Our target is a DUF6292 domain-containing protein from Streptomyces.

Target sequence: MHFHIAHTPYLHAVTNALTAAGLCVLEWSAEPDDPRTGIIAVTFATPAYRGHDTALTWDEESGWHLVWGPDGHDIGYRYAAALGSSVLPTPADITNAVQQAADRHPPITASSLHRSFEDMDDGFEAELRAYAR

Starting minibinder: PPPRRFRLPVEVVDEGERLRLEINITDDGDLVILEYPNTEKGRRIVALIERAAESARESGHSKRFALKSFFYRIEVYQRRYFGEPRPDMVRIN

Predicted starting complex, target first:
């Protein structure tokens, strides 16, 4: 699989796990960036996010965040909360974190880097590509 | 009505020097880069932004999702290549 799209199976696996758990995924994409990125548009039927857009963001350096902000024509999000402590949590772990976040806003966090995408010796690529099988 | 415009100020820090870009984007995905540094880092950043904008315009996704994805990609570029806080979006229409 081509390097710049090698994260697509992982994001697909996460999206499938979210959907299987009953979460509403509207759209998702994996982008051929440096660092590689992805975004999953989700909705929650709970009062915590009423009137807000929500999404899950991922990049290969900072991992997953839940982002949200008021509905409307604003392009950005106002709030971000890290989901998990690694760059490649399992689809089940992310699904669990998202389910907990659906009922109550997680703590807003400053984004942290877990790795550099230029680090070729950290085993990340092998772990990522395992989702393609 | 005409498409709304957003100004996205982007600062690049390269070896202690601050270089500035100003980017206008519409909610239709049109991109106008008003000024950028004529350096290799500046040209690379413009190329990344132009590629992301082209991807958003050619996307098979809804327009709203494509623009949200574009804005997230710019945020990641800001963190990785610019070395500064997230760009703030300022509506100009």
């Amino acid at each position: 699989m081509h390097f710049h799209i090698a994260h697509t199976p992982y994001l697909h696996a996460v999206t499938n796990a979210l959907t299987a758990a009953g979460l509403c995924v509207l759209e998702w994409s994996a982008e051929p960036d440096d660092p590689r990125t992805g975004i999953i548009a989700v909705t929650f039927a709970t009062p915590a996010y009423r009137g807000h857009d929500t999404a899950l963001t991922w990049d290969e350096e900072s991992g997953w965040h839940l982002v949200w902000g008021p509905d409307g024509h604003d392009i950005g999000y106002r709030y971000a909360a890290a989901l998990g402590s690694s760059v490649l949590p399992t689809p089940a772990d992310i699904t669990n974190a998202v389910q907990q976040a659906a009922d109550r806003h997680p703590p807003i966090t400053a984004s942290s880097l877990h790795r550099s995408f230029e680090d070729m010796d950290d085993g990340f690529e092998a772990e990522l590509r395992a989702y393609a099988r | 009505p005409p498409p709304r415009r957003f100004r996205l100020p982007v600062e690049v820090v390269d070896e202690g020097e601050r270089l500035r870009l100003e980017i206008n984007i519409t909610d239709d995905g049109d991109l106008v880069i008003l000024e950028y540094p004529n350096t290799e880092k500046g040209r690379r950043i413009v190329a990344l932004i132009e590629r992301a904008a082209e991807s958003a315009r050619e996307s098979g996704h809804s327009k709203r999702f494509a623009l949200k994805s574009f804005f997230y990609r710019i945020e990641v570029y800001q963190r990785r290549y610019f070395g500064e806080p997230r760009p703030d979006m300022v509506r100009i229409n």

Every structure and every effect on binding here is a computer prediction, and none has been measured in a laboratory.

The first candidate carries Y81E in the binder's second helix, where Y81 rests against target D34 and hydrogen-bonds to its backbone. On a quick pass, the prediction is that this hurts binding. E81 finds no steady partner, and binder Y77 stops packing against target D33. An acid probably sits poorly beside two aspartates. The starting design remains the current lead.

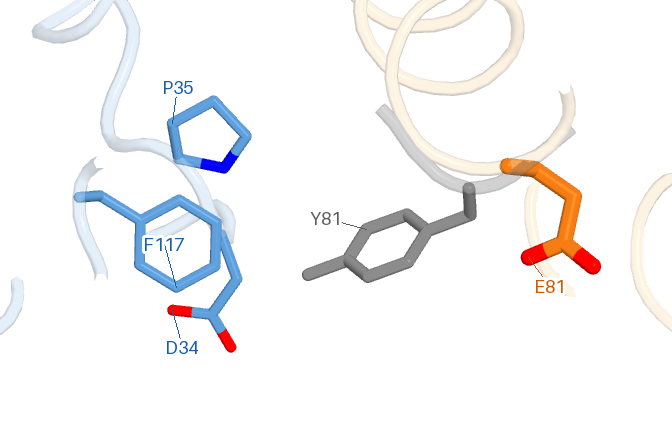
Y81E near target D34, P35 and F117, with the old side chain in gray, the new one in orange and target residues in blue. The close-ups each come from a single predicted structure, whose polar contacts are dashed; the discussion ignores those that don't recur across predictions.

Y81F changes the same neighbor of target D34, removing only the hydroxyl. My read of the model is a probable loss in affinity. F81 also has no lasting contact, suggesting that tyrosine's hydrogen bond holds the ring in place.

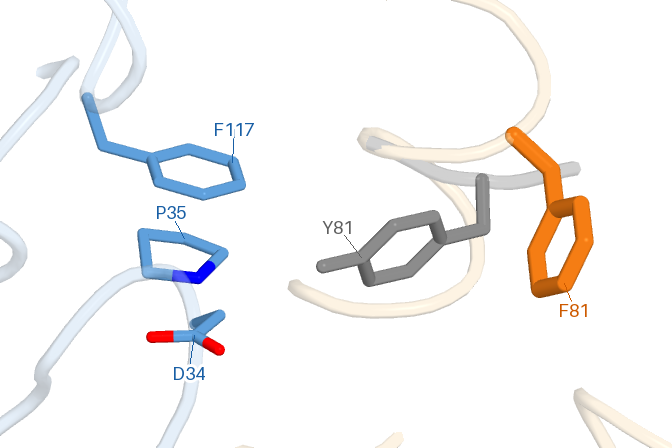
Y81F near target D34, P35 and F117.

Next come F65I, Y72R and R73I, all in the second helix. F65 covers target E27, W28, S29, I39 and A41; Y72 touches target T37, T57, W58 and D59; and R73 forms salt bridges with target E31 and D33. Predicted binding goes down sharply. The model cannot place the binder with confidence, so we cannot assign the damage to one mutation.

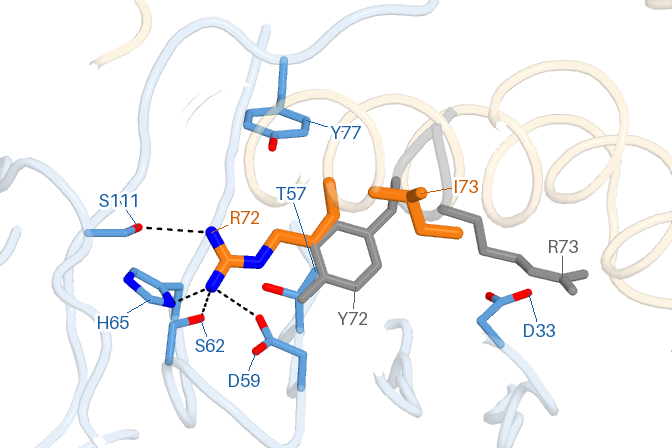
Y72R and R73I, with target residues including D33, T57 and D59.

H61K alters a loop histidine that hydrogen-bonds to target E27 and leans on S29. The modelled binder holds the target less firmly. K61 bonds to the backbone of target W28 instead, which apparently does not make up for the histidine's contacts.

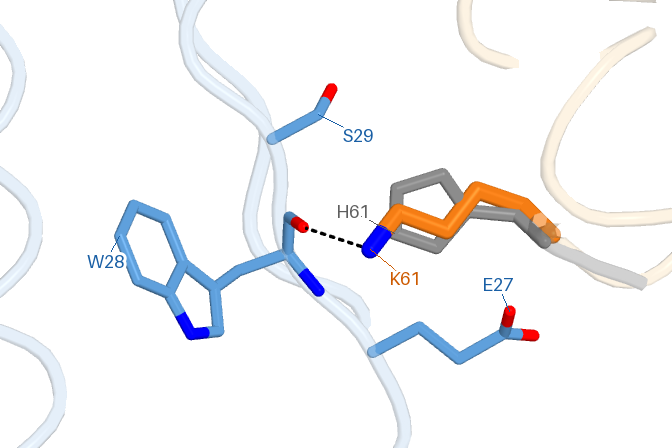
H61K beside target E27, W28 and S29.

Now take R4N and S62D in loops, with K68L in the second helix. Binder R4 and S62 hydrogen-bond to target H73 and E27, respectively, while K68 pairs with target D53 and bonds to the backbone of D74, I75 and G76. The predicted change in binding is a decrease. N4 loses contact, D62 keeps only a backbone bond to target E27, and L68 just rests against target Y77. Losing lysine's polar network is a plausible cause, though it is not tested alone.

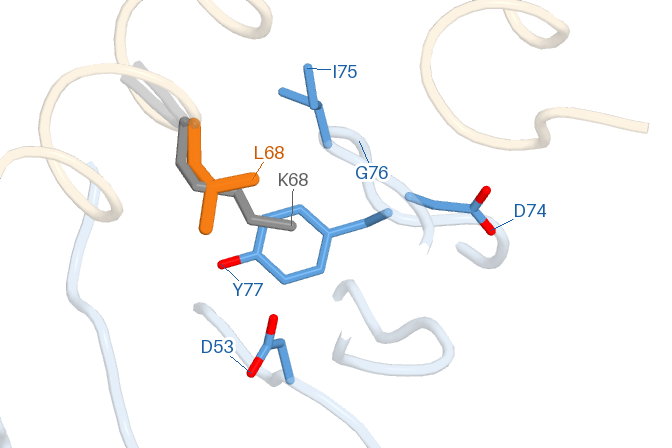
K68L among target D53, D74, I75, G76 and Y77.

Another candidate combines R73Y, Y77E and R79A along that helix. Binder R73 pairs with target E31 and D33, binder Y77 bonds to target D33, and binder R79 pairs with target D59 and E61. At a glance, the prediction is that binding suffers badly. No reliable binding geometry emerges. Removing two positive charges and adding a negative one probably clashes with this acidic surface.

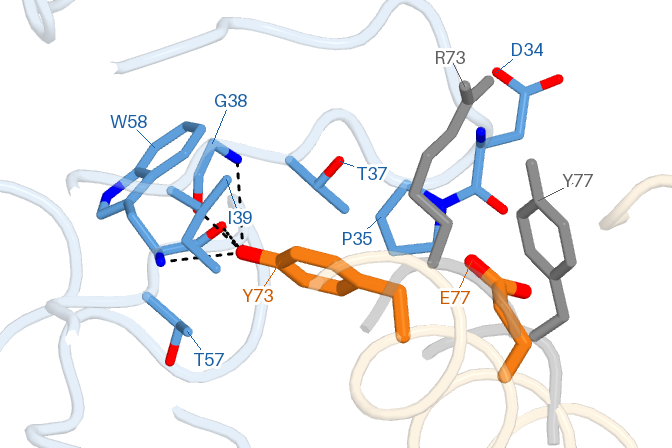
R73Y and Y77E, with target residues including D34, P35 and T37.

R79Y replaces just one of those arginines, which, besides its salt bridges, bonds to target S62 and touches L113. I read the prediction as a likely loss in affinity. Y79 keeps only the contact with target L113, so a neutral ring seems a poor substitute for a charged hydrogen-bond donor.

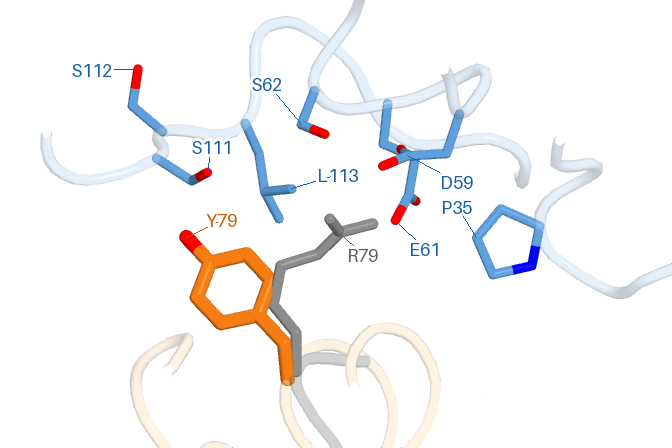
R79Y with target D59, E61, S62 and L113.

Consider R4Y, R79K and R91E together. R4 touches target H73, R79 pairs with target D59 and E61, and R91, in the fourth strand, has no steady partner. Predicted binding stays about where it is, and the current lead is unchanged. Y4 and E91 make no lasting contact, while K79 trades arginine's contacts for a hydrogen bond to target S111. Those salt bridges may be dispensable, although the mutations could offset one another.

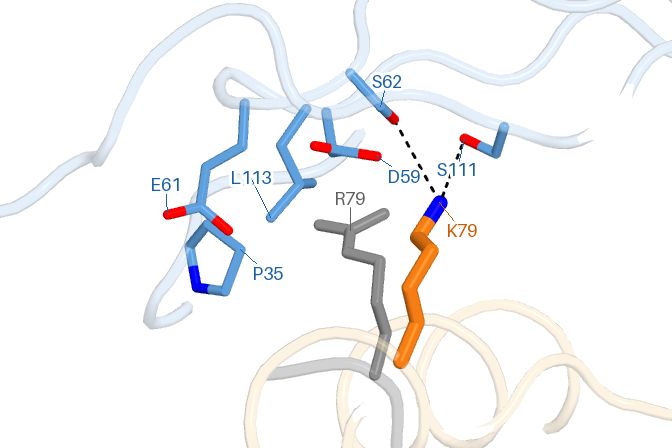
R79K with target D59, E61, S62 and S111.

R80W changes a second-helix arginine that lies against target P35 and F117 and pairs with E61 and E118. In the model, the binder's grip weakens. W80 keeps the packing but loses both salt bridges, and binder Y81 lets go of target D34. Bulk alone appears insufficient here.

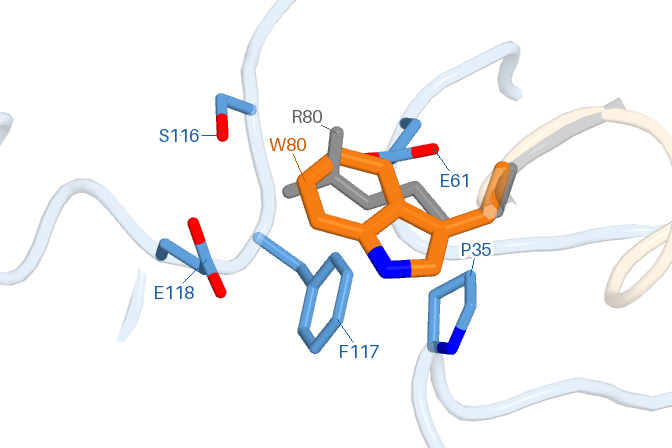
R80W among target P35, E61, F117 and E118.

S69R lengthens a second-helix residue that only grazes target E31 and I39. The computed effect on binding is a decrease. R69 gains a salt bridge to target E31, a bond to S29 and packing against I39, but binder H61 and Y81 lose contacts. Accommodating the long side chain may disturb the fit elsewhere.

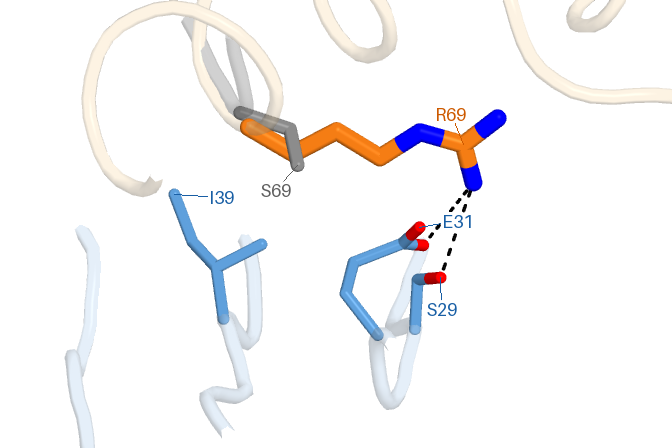
S69R beside target S29, E31 and I39.

F65M replaces the ring spanning the target's strands around W28 and I39. A quick look at the prediction suggests weaker binding. M65 still touches target E27, W28 and I39 but misses S29 and A41. A flexible chain probably covers this patch less well than a flat ring.

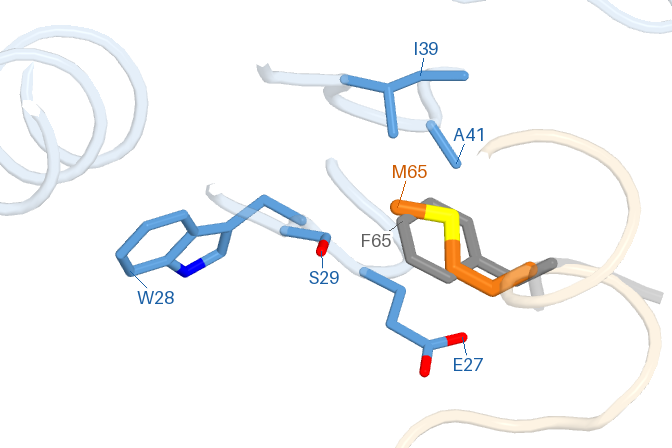
F65M against target E27, W28, S29, I39 and A41.

F65K puts a charge in place of the same ring, over the same strands. My read of the model is a large loss in affinity. There is no trustworthy bound arrangement to inspect, but burying a charge against target I39 and A41 is likely costly.

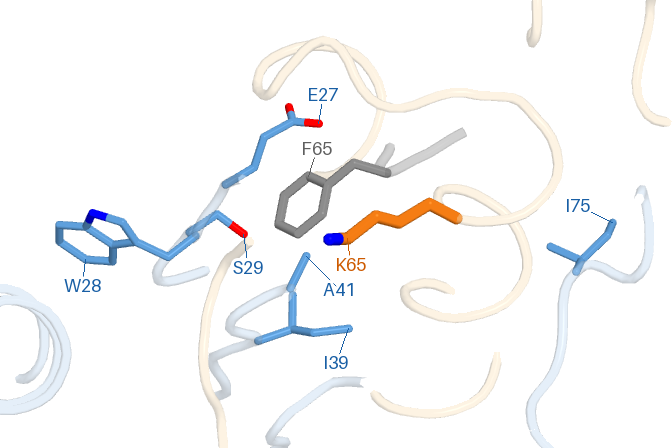
F65K laid onto the earlier design's pose, with target residues including W28, I39 and A41.

F71Y, Y77H and R79H all fall in the second helix. F71 touches target I75 and G76, binder Y77 bonds to target D33, and R79 pairs with target D59 and E61. Expected binding goes down. Y71 keeps its packing and H77 bonds to the backbone of target D34, but H79 merely brushes target L113. Position 79 is my suspect, by analogy with R79Y.

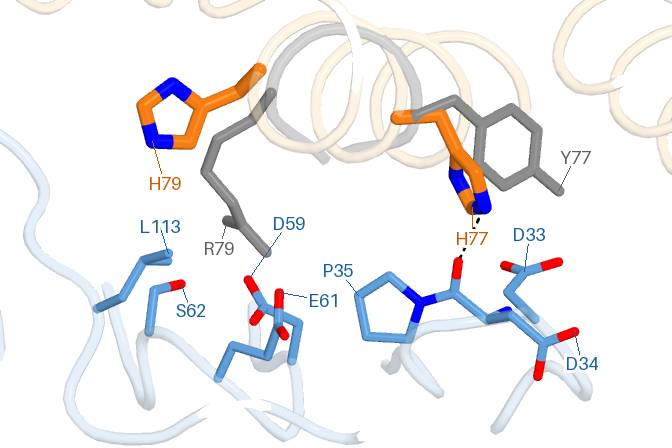
R79H and Y77H with target D33, D34, D59, E61 and L113.

Y72H puts a smaller ring in the middle of that helix, where tyrosine lies against target T37, T57 and W58 and bonds to D59 and the W28 backbone. The modelled binder holds the target more firmly, and this becomes the current lead. H72 keeps only the two threonine contacts, while binder S69 gains a bond to target E31. The smaller ring may let the helix settle better, but the contacts alone do not explain the gain.

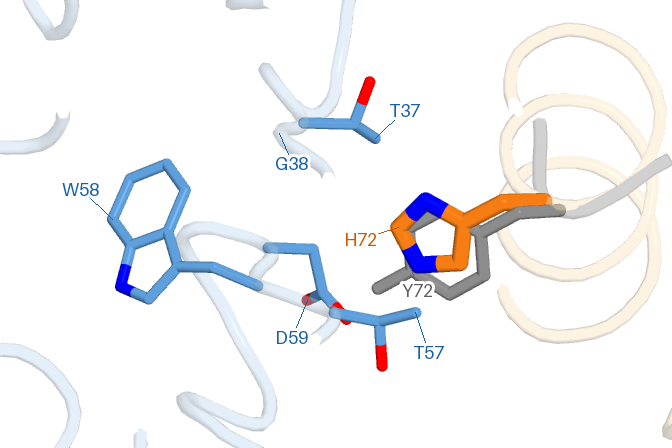
Y72H with target T37, T57, W58 and D59.

With H72 carried forward, R4N shortens the loop arginine, which now only skims target H73. The predicted change in binding is a decrease. N4 has no steady contact, and so small a difference at the interface leaves the result unexplained.

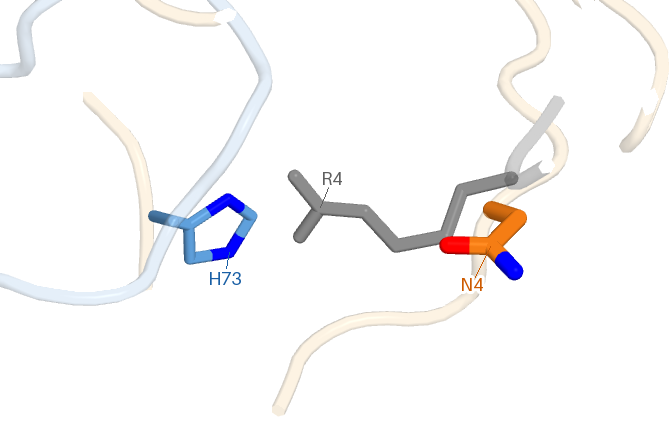
R4N near target H73.

Now combine H61L, H72R and R80H. In the current lead, H61 contacts target E27, W28 and S29; H72 sits on target T37 and T57; and R80 pairs with target E61 and E118. On a quick pass, the prediction is that these hurt binding. L61 packs without hydrogen bonds, R72 reaches target T57 and V67, and H80 bonds to target E61 but forms no salt bridge. The losses at 61 and 80 echo earlier candidates, though any of the three could contribute.

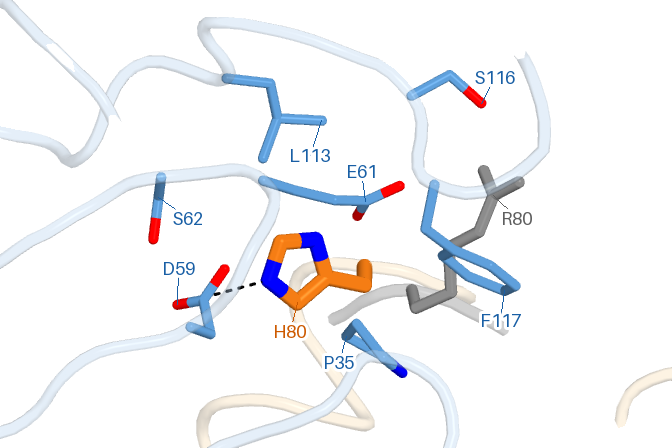
R80H with target P35, E61, S116 and F117.

S69T, F71H and R79K all change the second helix. S69 bonds to target E31, F71 touches target I75, and R79 pairs with target D59 and E61. I read the prediction as a probable gain in affinity, and this becomes the current lead. T69 nestles against target E31 and I39, H71 meets target I75 and G76, and K79 bonds to target S62 and S111 while touching L113. Binder R51 and L67 also gain packing against target D33 and I75, respectively. Compact side chains may improve the fit, but no single mutation can take the credit.

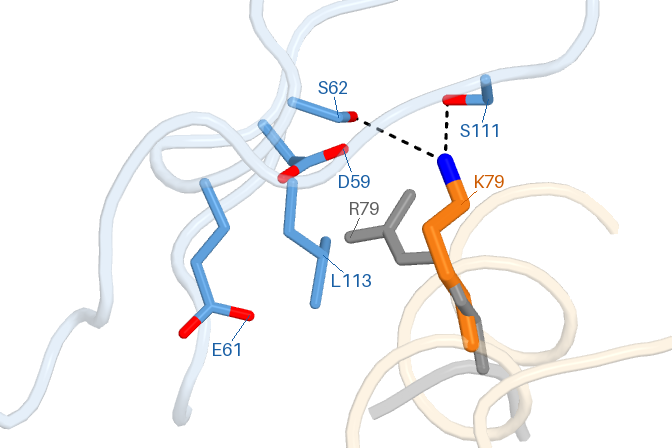
R79K among target D59, E61, S62, S111 and L113.

That candidate is the best overall. It carries S69T, F71H, Y72H and R79K, and is predicted to bind far better than the start, with a confidently modelled interface.

Final sequence: PPPRRFRLPVEVVDEGERLRLEINITDDGDLVILEYPNTEKGRRIVALIERAAESARESGHSKRFALKTFHHRIEVYQKRYFGEPRPDMVRIN

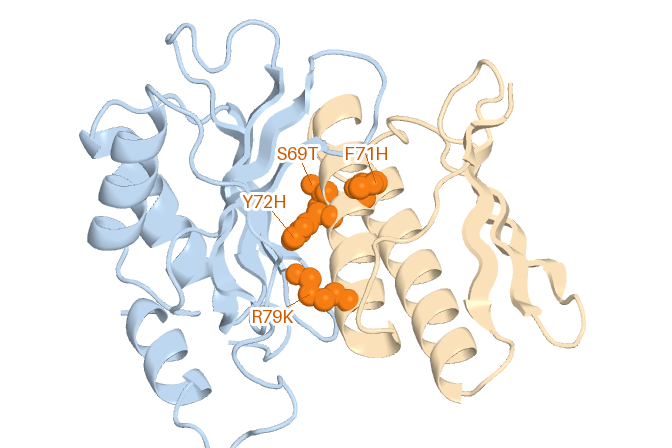
The final complex, with the target in pale blue, the binder in pale orange and side chains that differ from the start as orange spheres.

So what does this target want? The predictions favor a positively charged helix laid across its strands and acidic loops. On the binder, that means phenylalanine at 65 over the patch around target I39, R64 and K68 facing target D53, R73 facing target E31 and D33, and R80 reaching target E61 and E118. At the edges, they favor keeping binder H61 and Y81, although Y81 has no steady contact in the final model.

They also favor histidine over tyrosine at binder position 72, the one gain seen in isolation, and, as a group, threonine at 69, histidine at 71 and lysine at 79. They disfavor a charge at 65, an acid at 81, and neutral rings in place of the positive charges at 79 and 80. And as arginine at 69 shows, a new salt bridge can come with weaker predicted binding, so a mutation needs to be judged across the whole interface.